# Shaping a nanobody against a Bacteroidota amidase

A helix-borne tyrosine, with tryptophans nearby, gives a distinctly aromatic character to this site on a Bacteroidota N-acetylmuramoyl-L-alanine amidase. The surrounding loops add small, polar and charged residues. All structures and outcomes here are computed rather than measured, and each change in binding reflects how a structure prediction model rates the variant's interface.

Target sequence, possibly a single domain: MRGINYIAVHCSATQPNAKVSAIQNYWRQQLGWKSPGYHVIVEAGGNAVELLPIDQVSNGVAGYNSQTINICYIGGIDADGKPKDTRTCAQKLTLLRYLTAWRKKFPNAKIQGHRDFPKVSKACPSFDAKTEYKDV

Starting nanobody: QVQLVESGGGLVQAGGSLRLSCAASGSISRILVMGWYRQAPGKERELVAAINLIDGYTYYADSVKGRFTISRDNAKNTVYLQMNSLKPEDTAVYYCAARDYDTGEKYWGQGTQVTVSS

The two are predicted to dock like this:
């Protein structure tokens, strides 16, 4: 198992009911990515879609990917393109379930949002994940 | 830096149609939503339609629902506004807009005049 120092929380920057396939098409077609951006995507209804095993590297946080597990909720933006915490209650429960399980497996890993990584100005995941999950 | 270039405005009779185009260039990787605003003389600029470039979600102001359609061509970094069943009340300068998701900065085109005569 690769060494895990971070568990990064993301949003897709879409409406909450966006399809996983639309998000995958965007990163493949527009960003040129050859691997998924995240290990797990959580749909608005709380269903978790596991795109990549956690022992493999995803494209979630440039410069940190080899040491990071990436989880994403679908949502995070309003119609005008402003960041918005659109997490449903079901998404919050699913995120907490995964983060709790991963904290037990990787007790030294830091749980934080994409925006909490060094030397970047990011709005993702449109809420303060570092503060919210500090006691997990 | 983002540049937005509109085209397609003009004079049209009531009931007619126009198609506006907006091409985006520059540092566009953080531009995830694009849209159209309009400003009639003496009024504030109002959001008319917007589209999310990732999932294709569209928003329309109530005054244009059923008449206007926003669409995208991500390969060309271009959005379109098809305006059908135009009314004199639609007369305005139409502006393409884009928002940088991370910084909140909003970019505007120079505007294109749409004039609907009776």
């Amino acid at each position: 198992m690769r060494g895990i120092n971070y568990i990064a929380v993301h949003c897709s920057a879409t409406q909450p009911n966006a399809k996983v396939s639309a998000i995958q098409n965007y990163w493949r077609q527009q960003l040129g990515w050859k691997s998924p951006g995240y290990h797990v995507i959580v749909e608005a209804g709380g269903n978790a879609v596991e795109l990549l095993p956690i022992d493999q590297v995803s494209n979630g946080v440039a410069g940190y990917n080899s040491q990071t597990i990436n989880i994403c909720y679908i949502g995070g933006i309003d119609a005008d393109g402003k960041p918005k915490d659109t997490r449903t209650c079901a998404q919050k429960l699913t995120l907490l379930r995964y983060l709790t399980a991963w904290r037990k497996k990787f007790p030294n890993a830091k749980i934080q949002g994409h925006r909490d990584f060094p030397k970047v100005s990011k709005a993702c995941p449109s809420f303060d994940a570092k503060t919210e999950y500090k006691d997990v | 830096q983002v540049q937005l270039v509109e085209s397609g405005g003009g004079l049209v009779q009531a009931g007619g149609s126009l198609r506006l185009s907006c091409a985006a260039s520059g540092s566009i990787s953080r531009i995830l939503v694009m849209g159209w605003y309009r400003q009639a003389p003496g009024k504030e600029r109002e959001l008319v339609a917007a589209i999310n470039l990732i999932d294709g979600y569209t928003y329309y102001a109530d005054s244009v629902k059923g008449r206007f359609t926003i669409s995208r061509d991500n390969a060309k970094n271009t959005v379109y506004l098809q305006m059908n069943s135009l009314k004199p009340e639609d007369t305005a300068v139409y502006y393409c807009a884009a928002r940088d998701y991370d910084t909140g900065e909003k970019y505007w085109g120079q505007g294109t005049q749409v004039t609907v005569s009776s």

Numbering runs sequentially along each chain and follows no antibody scheme. Every swap is made in the binder, on the best design so far, called the incumbent.

## 1. Leu53→Phe

Leu53→Phe in CDR2 gives a far better predicted binder, which becomes the incumbent. Both side chains only graze target Tyr26, so the local contacts do not explain the size of the gain. Elsewhere, binder Arg30 gains packing against target Leu31, while contacts with target Ile23, Gln30 and Lys82 are lost.

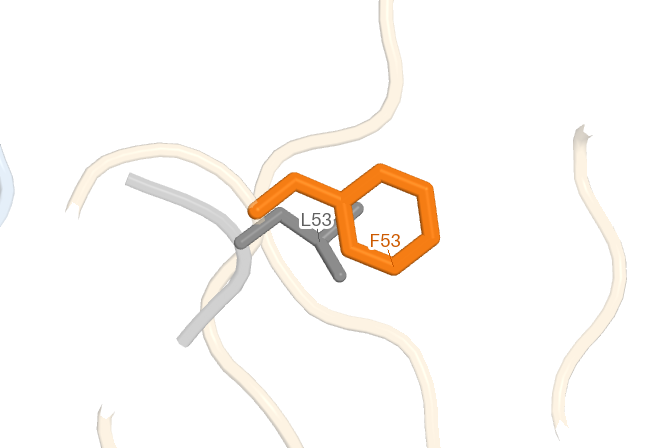
Leu53→Phe, with the old side chain gray and the new one orange; target residues, blue in close-ups, are too distant to be drawn here. These views use one predicted model apiece and draw its polar contacts as dashes; the text goes by what most predictions agree on, which may be fewer bonds.

## 2. Leu32→His/Asp55→Tyr/Arg99→Thr/Lys106→Arg

With Leu32→His/Asp55→Tyr/Arg99→Thr/Lys106→Arg, the nanobody is a far poorer predicted binder. In the incumbent, Leu32 lies against target Ala13, Ile77 and Gly81. Binder Asp55 hydrogen-bonds to the backbone of target Gln15, and binder Arg99 and Lys106 form salt bridges with target Asp80. The variant cannot be placed reliably, and no single swap can be blamed.

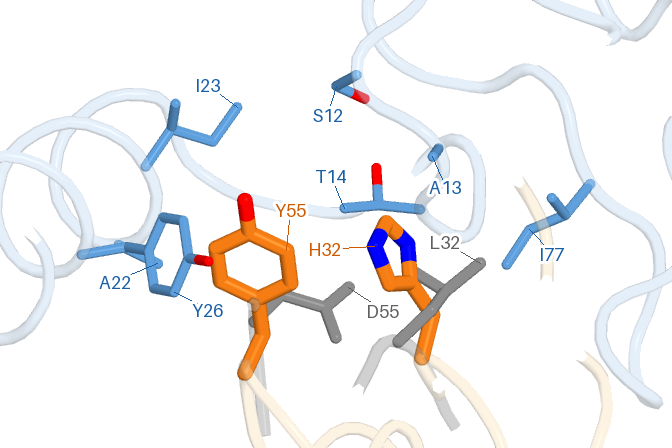
Asp55→Tyr and Leu32→His, with target Ala13, Thr14, Tyr26 and Ile77.

## 3. Leu32→Tyr/Tyr101→His

Leu32→Tyr/Tyr101→His makes a much poorer predicted binder. In CDR1, Tyr32 still meets target Ala13 but loses leucine's contacts with target Ile77 and Gly81. In CDR3, His101 rests against target Ala13, which the tyrosine only brushed. A new salt bridge from binder Asp102 to target Lys122 apparently cannot compensate.

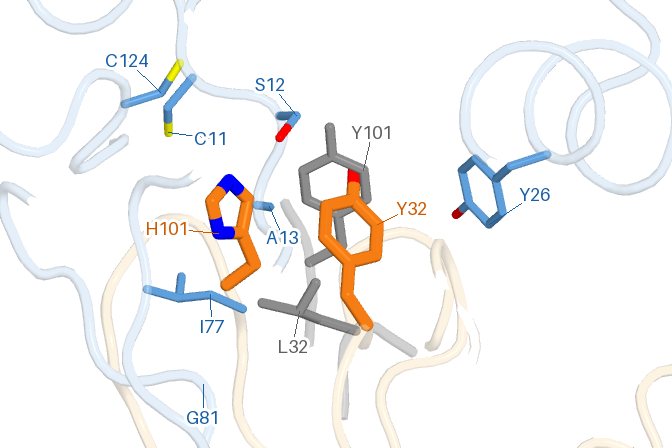
Tyr101→His and Leu32→Tyr, with target Ala13, Ile77 and Gly81.

## 4. Asp102→Phe

The CDR3 swap Asp102→Phe yields a poorer predicted binder. Like the aspartate, the ring only skims target Ser121 and Lys122, and it also brushes target Ala123. It plausibly gives up a favorable charge near the lysine without finding a hydrophobic partner. Binder Arg30 also loses its packing against target Leu31.

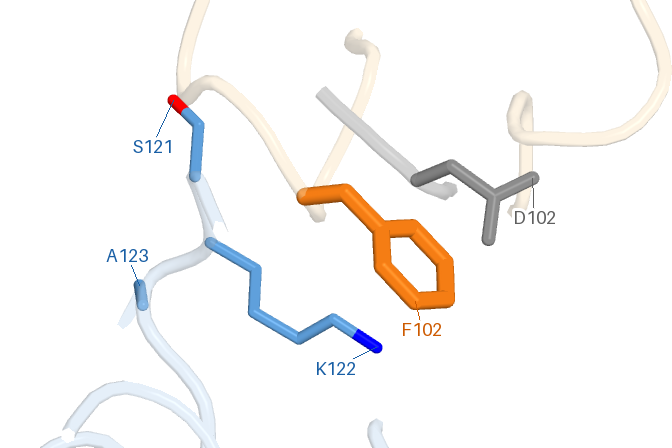
Asp102→Phe beside target Ser121, Lys122 and Ala123.

## 5. Val33→Ser

Val33→Ser in CDR1 leaves the nanobody a poorer predicted binder. Valine sits against target Asp80 and Gly81, whereas the smaller, polar serine makes no lasting contact. The salt bridge from binder Arg99 to target Asp80 also disappears, suggesting that valine helps seat this target loop in the current pose.

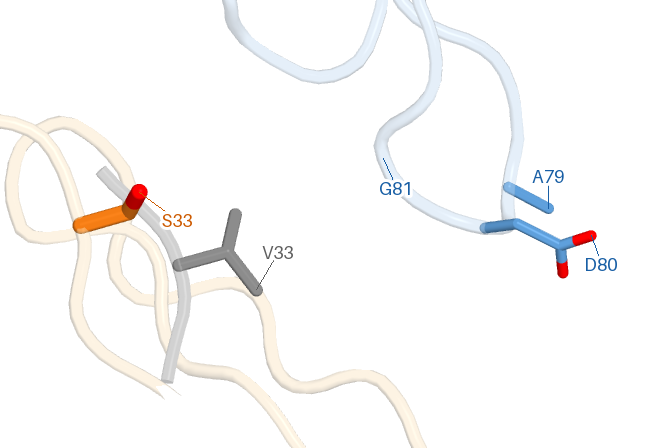
Val33→Ser, with target Ala79, Asp80 and Gly81.

## 6. Ser29→Arg/Arg30→Ser/Val33→Ser/Asp102→Phe

Ser29→Arg/Arg30→Ser/Val33→Ser/Asp102→Phe produces a better predicted binder, and all four swaps carry forward. The pose shifts, and binder Phe102 now lies against target Leu31 and Trp33, hydrophobic partners suited to its ring. Binder Arg29 gains a hydrogen bond from its backbone to target Gln30. Binder Ser30 only grazes target Leu31, where arginine packed, but removes a positive charge near target Lys122. Binder Ser33 again lacks a steady contact.

The backbones of binder Ile28 and Ile31 now bond to target Gln30 and Tyr26 respectively, and binder Phe53 settles against that tyrosine. Hydrogen bonds to target Asp80 are lost in exchange. Two swaps that hurt alone thus belong to a favorable combination, probably because the new pose changes their surroundings.

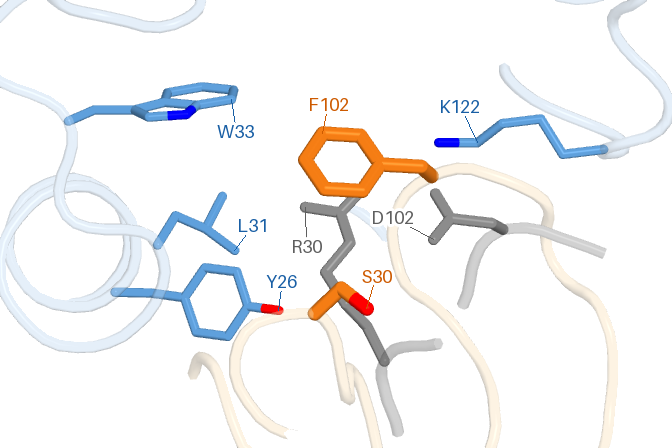
Asp102→Phe and Arg30→Ser, with target Tyr26, Leu31, Trp33 and Lys122.

## 7. Arg29→Tyr/Leu32→Thr/Tyr101→Phe/Phe102→Asp

The variant Arg29→Tyr/Leu32→Thr/Tyr101→Phe/Phe102→Asp is a poorer predicted binder than the new incumbent. The pose moves again, and binder positions 29 and 32 lose their contacts. Binder Tyr101 had packed against target Tyr26 and Leu31 and hydrogen-bonded to target Trp27; phenylalanine, lacking the hydroxyl, lies instead by target Ala13 and Ile77. Binder Asp102 trades hydrophobic packing for a salt bridge to target Lys122. The looser hold on the helix may explain the decline.

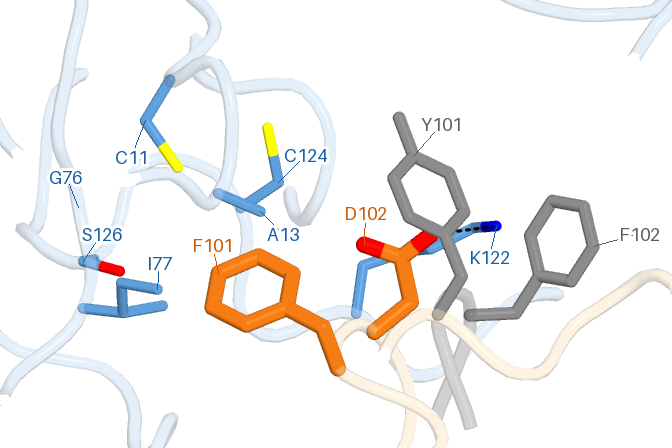
Tyr101→Phe and Phe102→Asp, with the old binder laid onto the new pose beside target Ala13, Ile77 and Lys122.

## 8. Tyr57→Phe

Tyr57→Phe in CDR2 gives a comparable predicted binder, and the incumbent stays. Either ring rests against target Gln15 and Ala79, so the hydroxyl seems to contribute little.

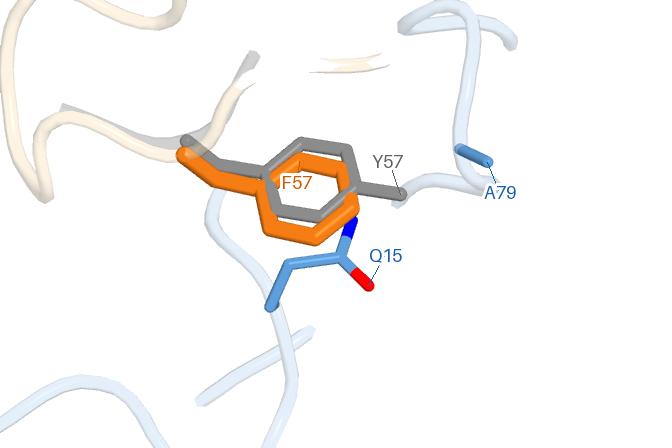
Tyr57→Phe, with target Gln15 and Ala79.

## 9. Ile28→Phe/Asn52→Asp/Ile54→Leu/Asp55→Phe

Ile28→Phe/Asn52→Asp/Ile54→Leu/Asp55→Phe results in a far poorer predicted binder, with no dependable pose. In the incumbent, Asn52 and Asp55 bond to the target backbone at Ala13 and Gln15, while binder Ile54 fits against target Thr14, Ile23 and Tyr26. Changing charge and shape across this CDR2 patch may break that fit, although the CDR1 swap could also contribute.

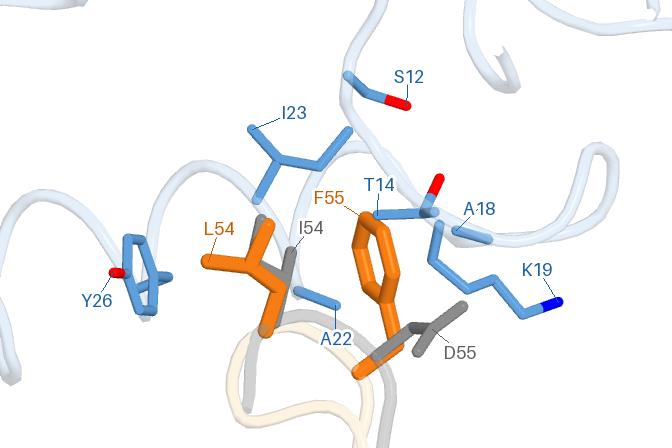
Ile54→Leu and Asp55→Phe, with the variant laid onto the earlier pose beside target Thr14, Ala18, Ile23 and Tyr26.

## 10. Ser30→Glu

After Ser30→Glu in CDR1, the design is a poorer predicted binder. Serine lightly touches target Tyr26 and Leu31, and glutamate brushes only the tyrosine. These contacts explain little, though a carboxylate may be unwelcome beside such a nonpolar surface.

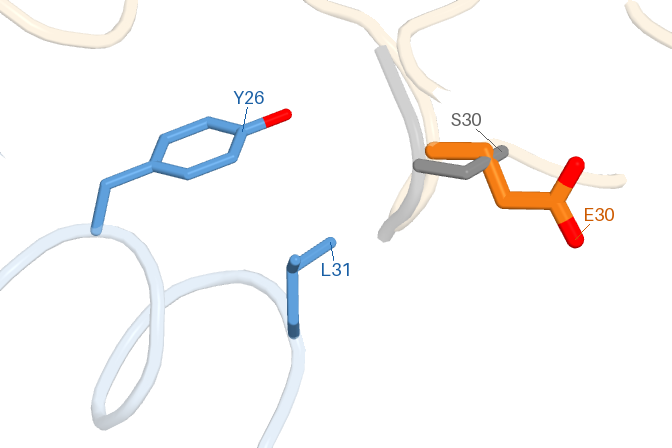
Ser30→Glu near target Tyr26 and Leu31.

## 11. Arg29→Gln/Ser30→Leu/Phe53→Arg/Tyr101→Leu

Arg29→Gln/Ser30→Leu/Phe53→Arg/Tyr101→Leu makes a far poorer predicted binder. Both rings that lay against target Tyr26 are gone: binder Arg53 instead bonds through its backbone to target Gln30, and binder Leu101 scarcely reaches the target. Binder Gln29 and Leu30 find no steady partners, and the CDR1 backbone bonds to the helix vanish.

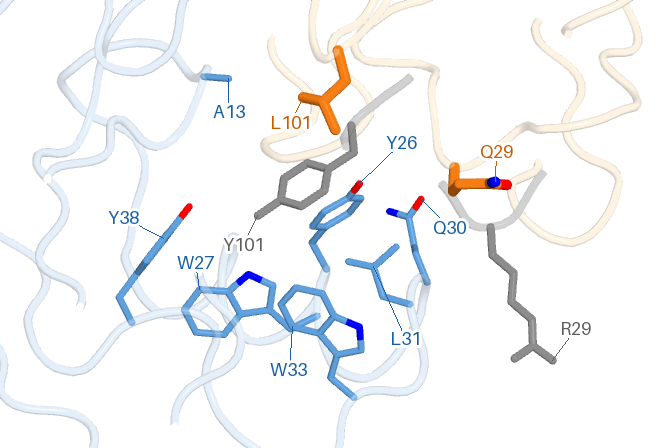
Tyr101→Leu and Arg29→Gln, with target Tyr26, Trp27, Gln30 and Leu31.

## 12. Asn52→Asp/Tyr101→Gly/Thr103→Arg/Gly104→Pro

Combining Asn52→Asp/Tyr101→Gly/Thr103→Arg/Gly104→Pro gives a much poorer predicted binder that cannot be positioned with confidence. Glycine removes the ring that met target Tyr26 and Leu31, and aspartate puts a charge where asparagine bonded to target Ala13. Arginine and proline may also disturb CDR3 beside target Ser121 and Lys122, but these effects cannot be separated.

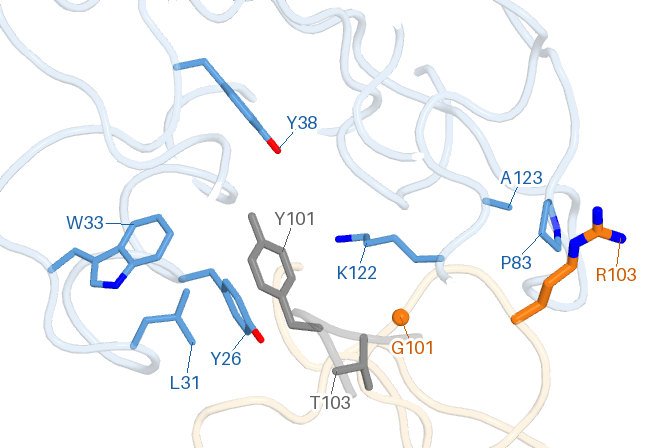
Tyr101→Gly and Thr103→Arg, with the variant laid onto the earlier pose beside target Tyr26, Leu31, Trp33 and Lys122.

## 13. Ile54→Tyr/Tyr59→Arg

The CDR2 pair Ile54→Tyr/Tyr59→Arg yields a far poorer predicted binder, without a reliable pose. Tyrosine may be too large for isoleucine's place among target Thr14, Ile23 and Tyr26. Binder Tyr59 had leaned on target Asp80, and offering that residue an opposite charge does not rescue the pair.

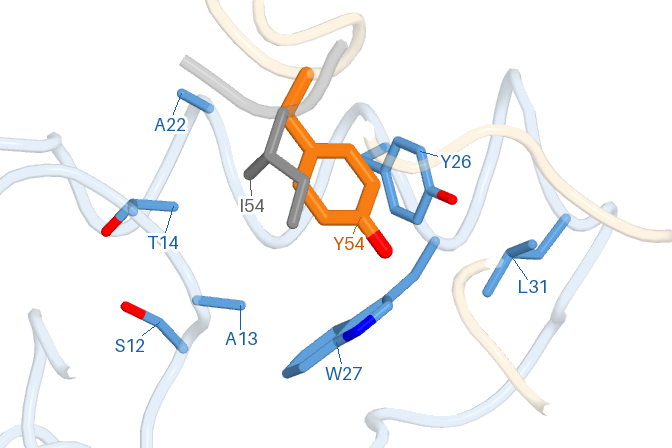
Ile54→Tyr, with the variant laid onto the earlier pose beside target Thr14, Tyr26 and Trp27.

## 14. Asp55→His/Thr103→Gln

With Asp55→His/Thr103→Gln, the design becomes a far poorer predicted binder. Histidine keeps aspartate's packing against target Thr14 and Ala18 and its bond to target Gln15. Binder position 103 loses its backbone hydrogen bond to target Ser121, and binder Tyr57 leaves target Ala79. These modest changes do not fully explain so large a drop.

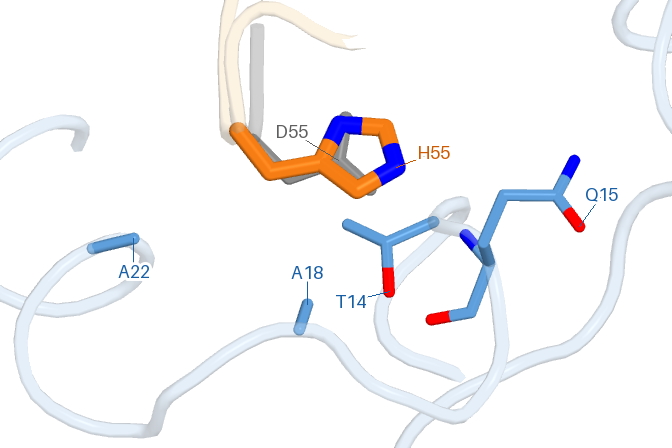
Asp55→His, with target Thr14, Gln15, Ala18 and Ala22.

## 15. Ile28→Thr/Gly104→Asp

Ile28→Thr/Gly104→Asp gives a better predicted binder, and both swaps are kept. Binder Thr28 preserves the backbone bond to target Gln30. Where glycine only grazed target Lys122, binder Asp104 packs against it and hydrogen-bonds to the backbone of target Ala123. An acidic group suits this lysine-bearing loop, although neither swap is tested alone.

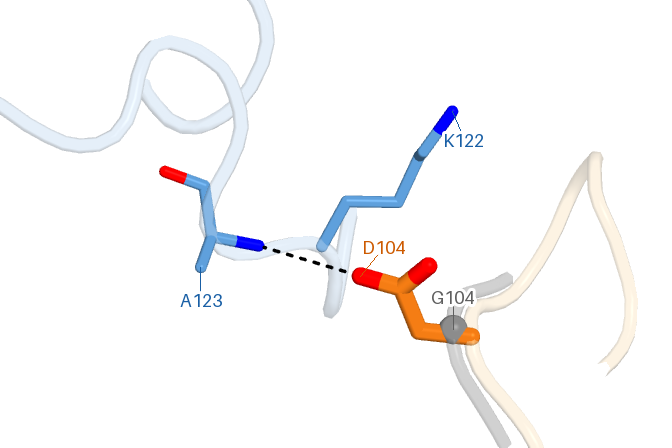
Gly104→Asp beside target Lys122 and Ala123.

## The resulting design and what the target favors

The best design overall carries Ile28→Thr/Ser29→Arg/Arg30→Ser/Val33→Ser/Leu53→Phe/Asp102→Phe/Gly104→Asp. It is a far better predicted binder than the start, with a confidently modelled interface.

Final sequence: QVQLVESGGGLVQAGGSLRLSCAASGSTRSILSMGWYRQAPGKERELVAAINFIDGYTYYADSVKGRFTISRDNAKNTVYLQMNSLKPEDTAVYYCAARDYFTDEKYWGQGTQVTVSS

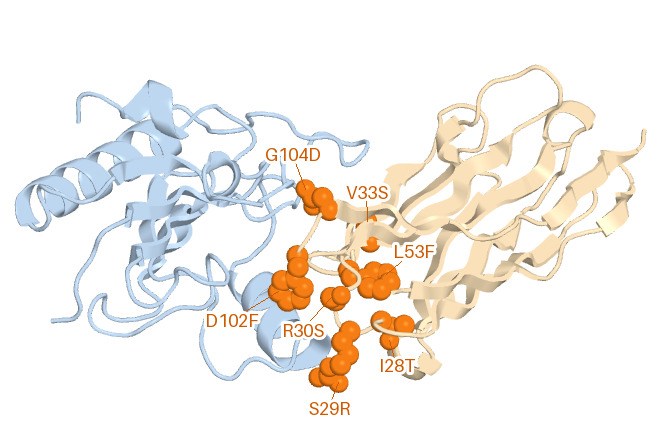
The final complex, with the target pale blue, the binder pale orange and side chains that differ from the start as orange spheres.

The predictions favor aromatic binder residues at 53, 101 and 102, covering target Tyr26, Leu31 and Trp33, while the CDR1 backbone bonds to target Tyr26 and Gln30. Only Phe53 shows a benefit in isolation, and Phe102 appears to need the shifted pose. CDR2 fares best with Asn52 and Asp55 bonding to the target backbone, Ile54 packing between them, and either tyrosine or phenylalanine at 57. Binder Thr103 and Asp104 hold the target loop from Ser121 to Ala123.

The predictions disfavor glutamate at binder position 30. On the evidence of combined swaps alone, they also argue against rings at 54 or 55, aspartate at 52, and replacing binder Leu32 or Tyr101.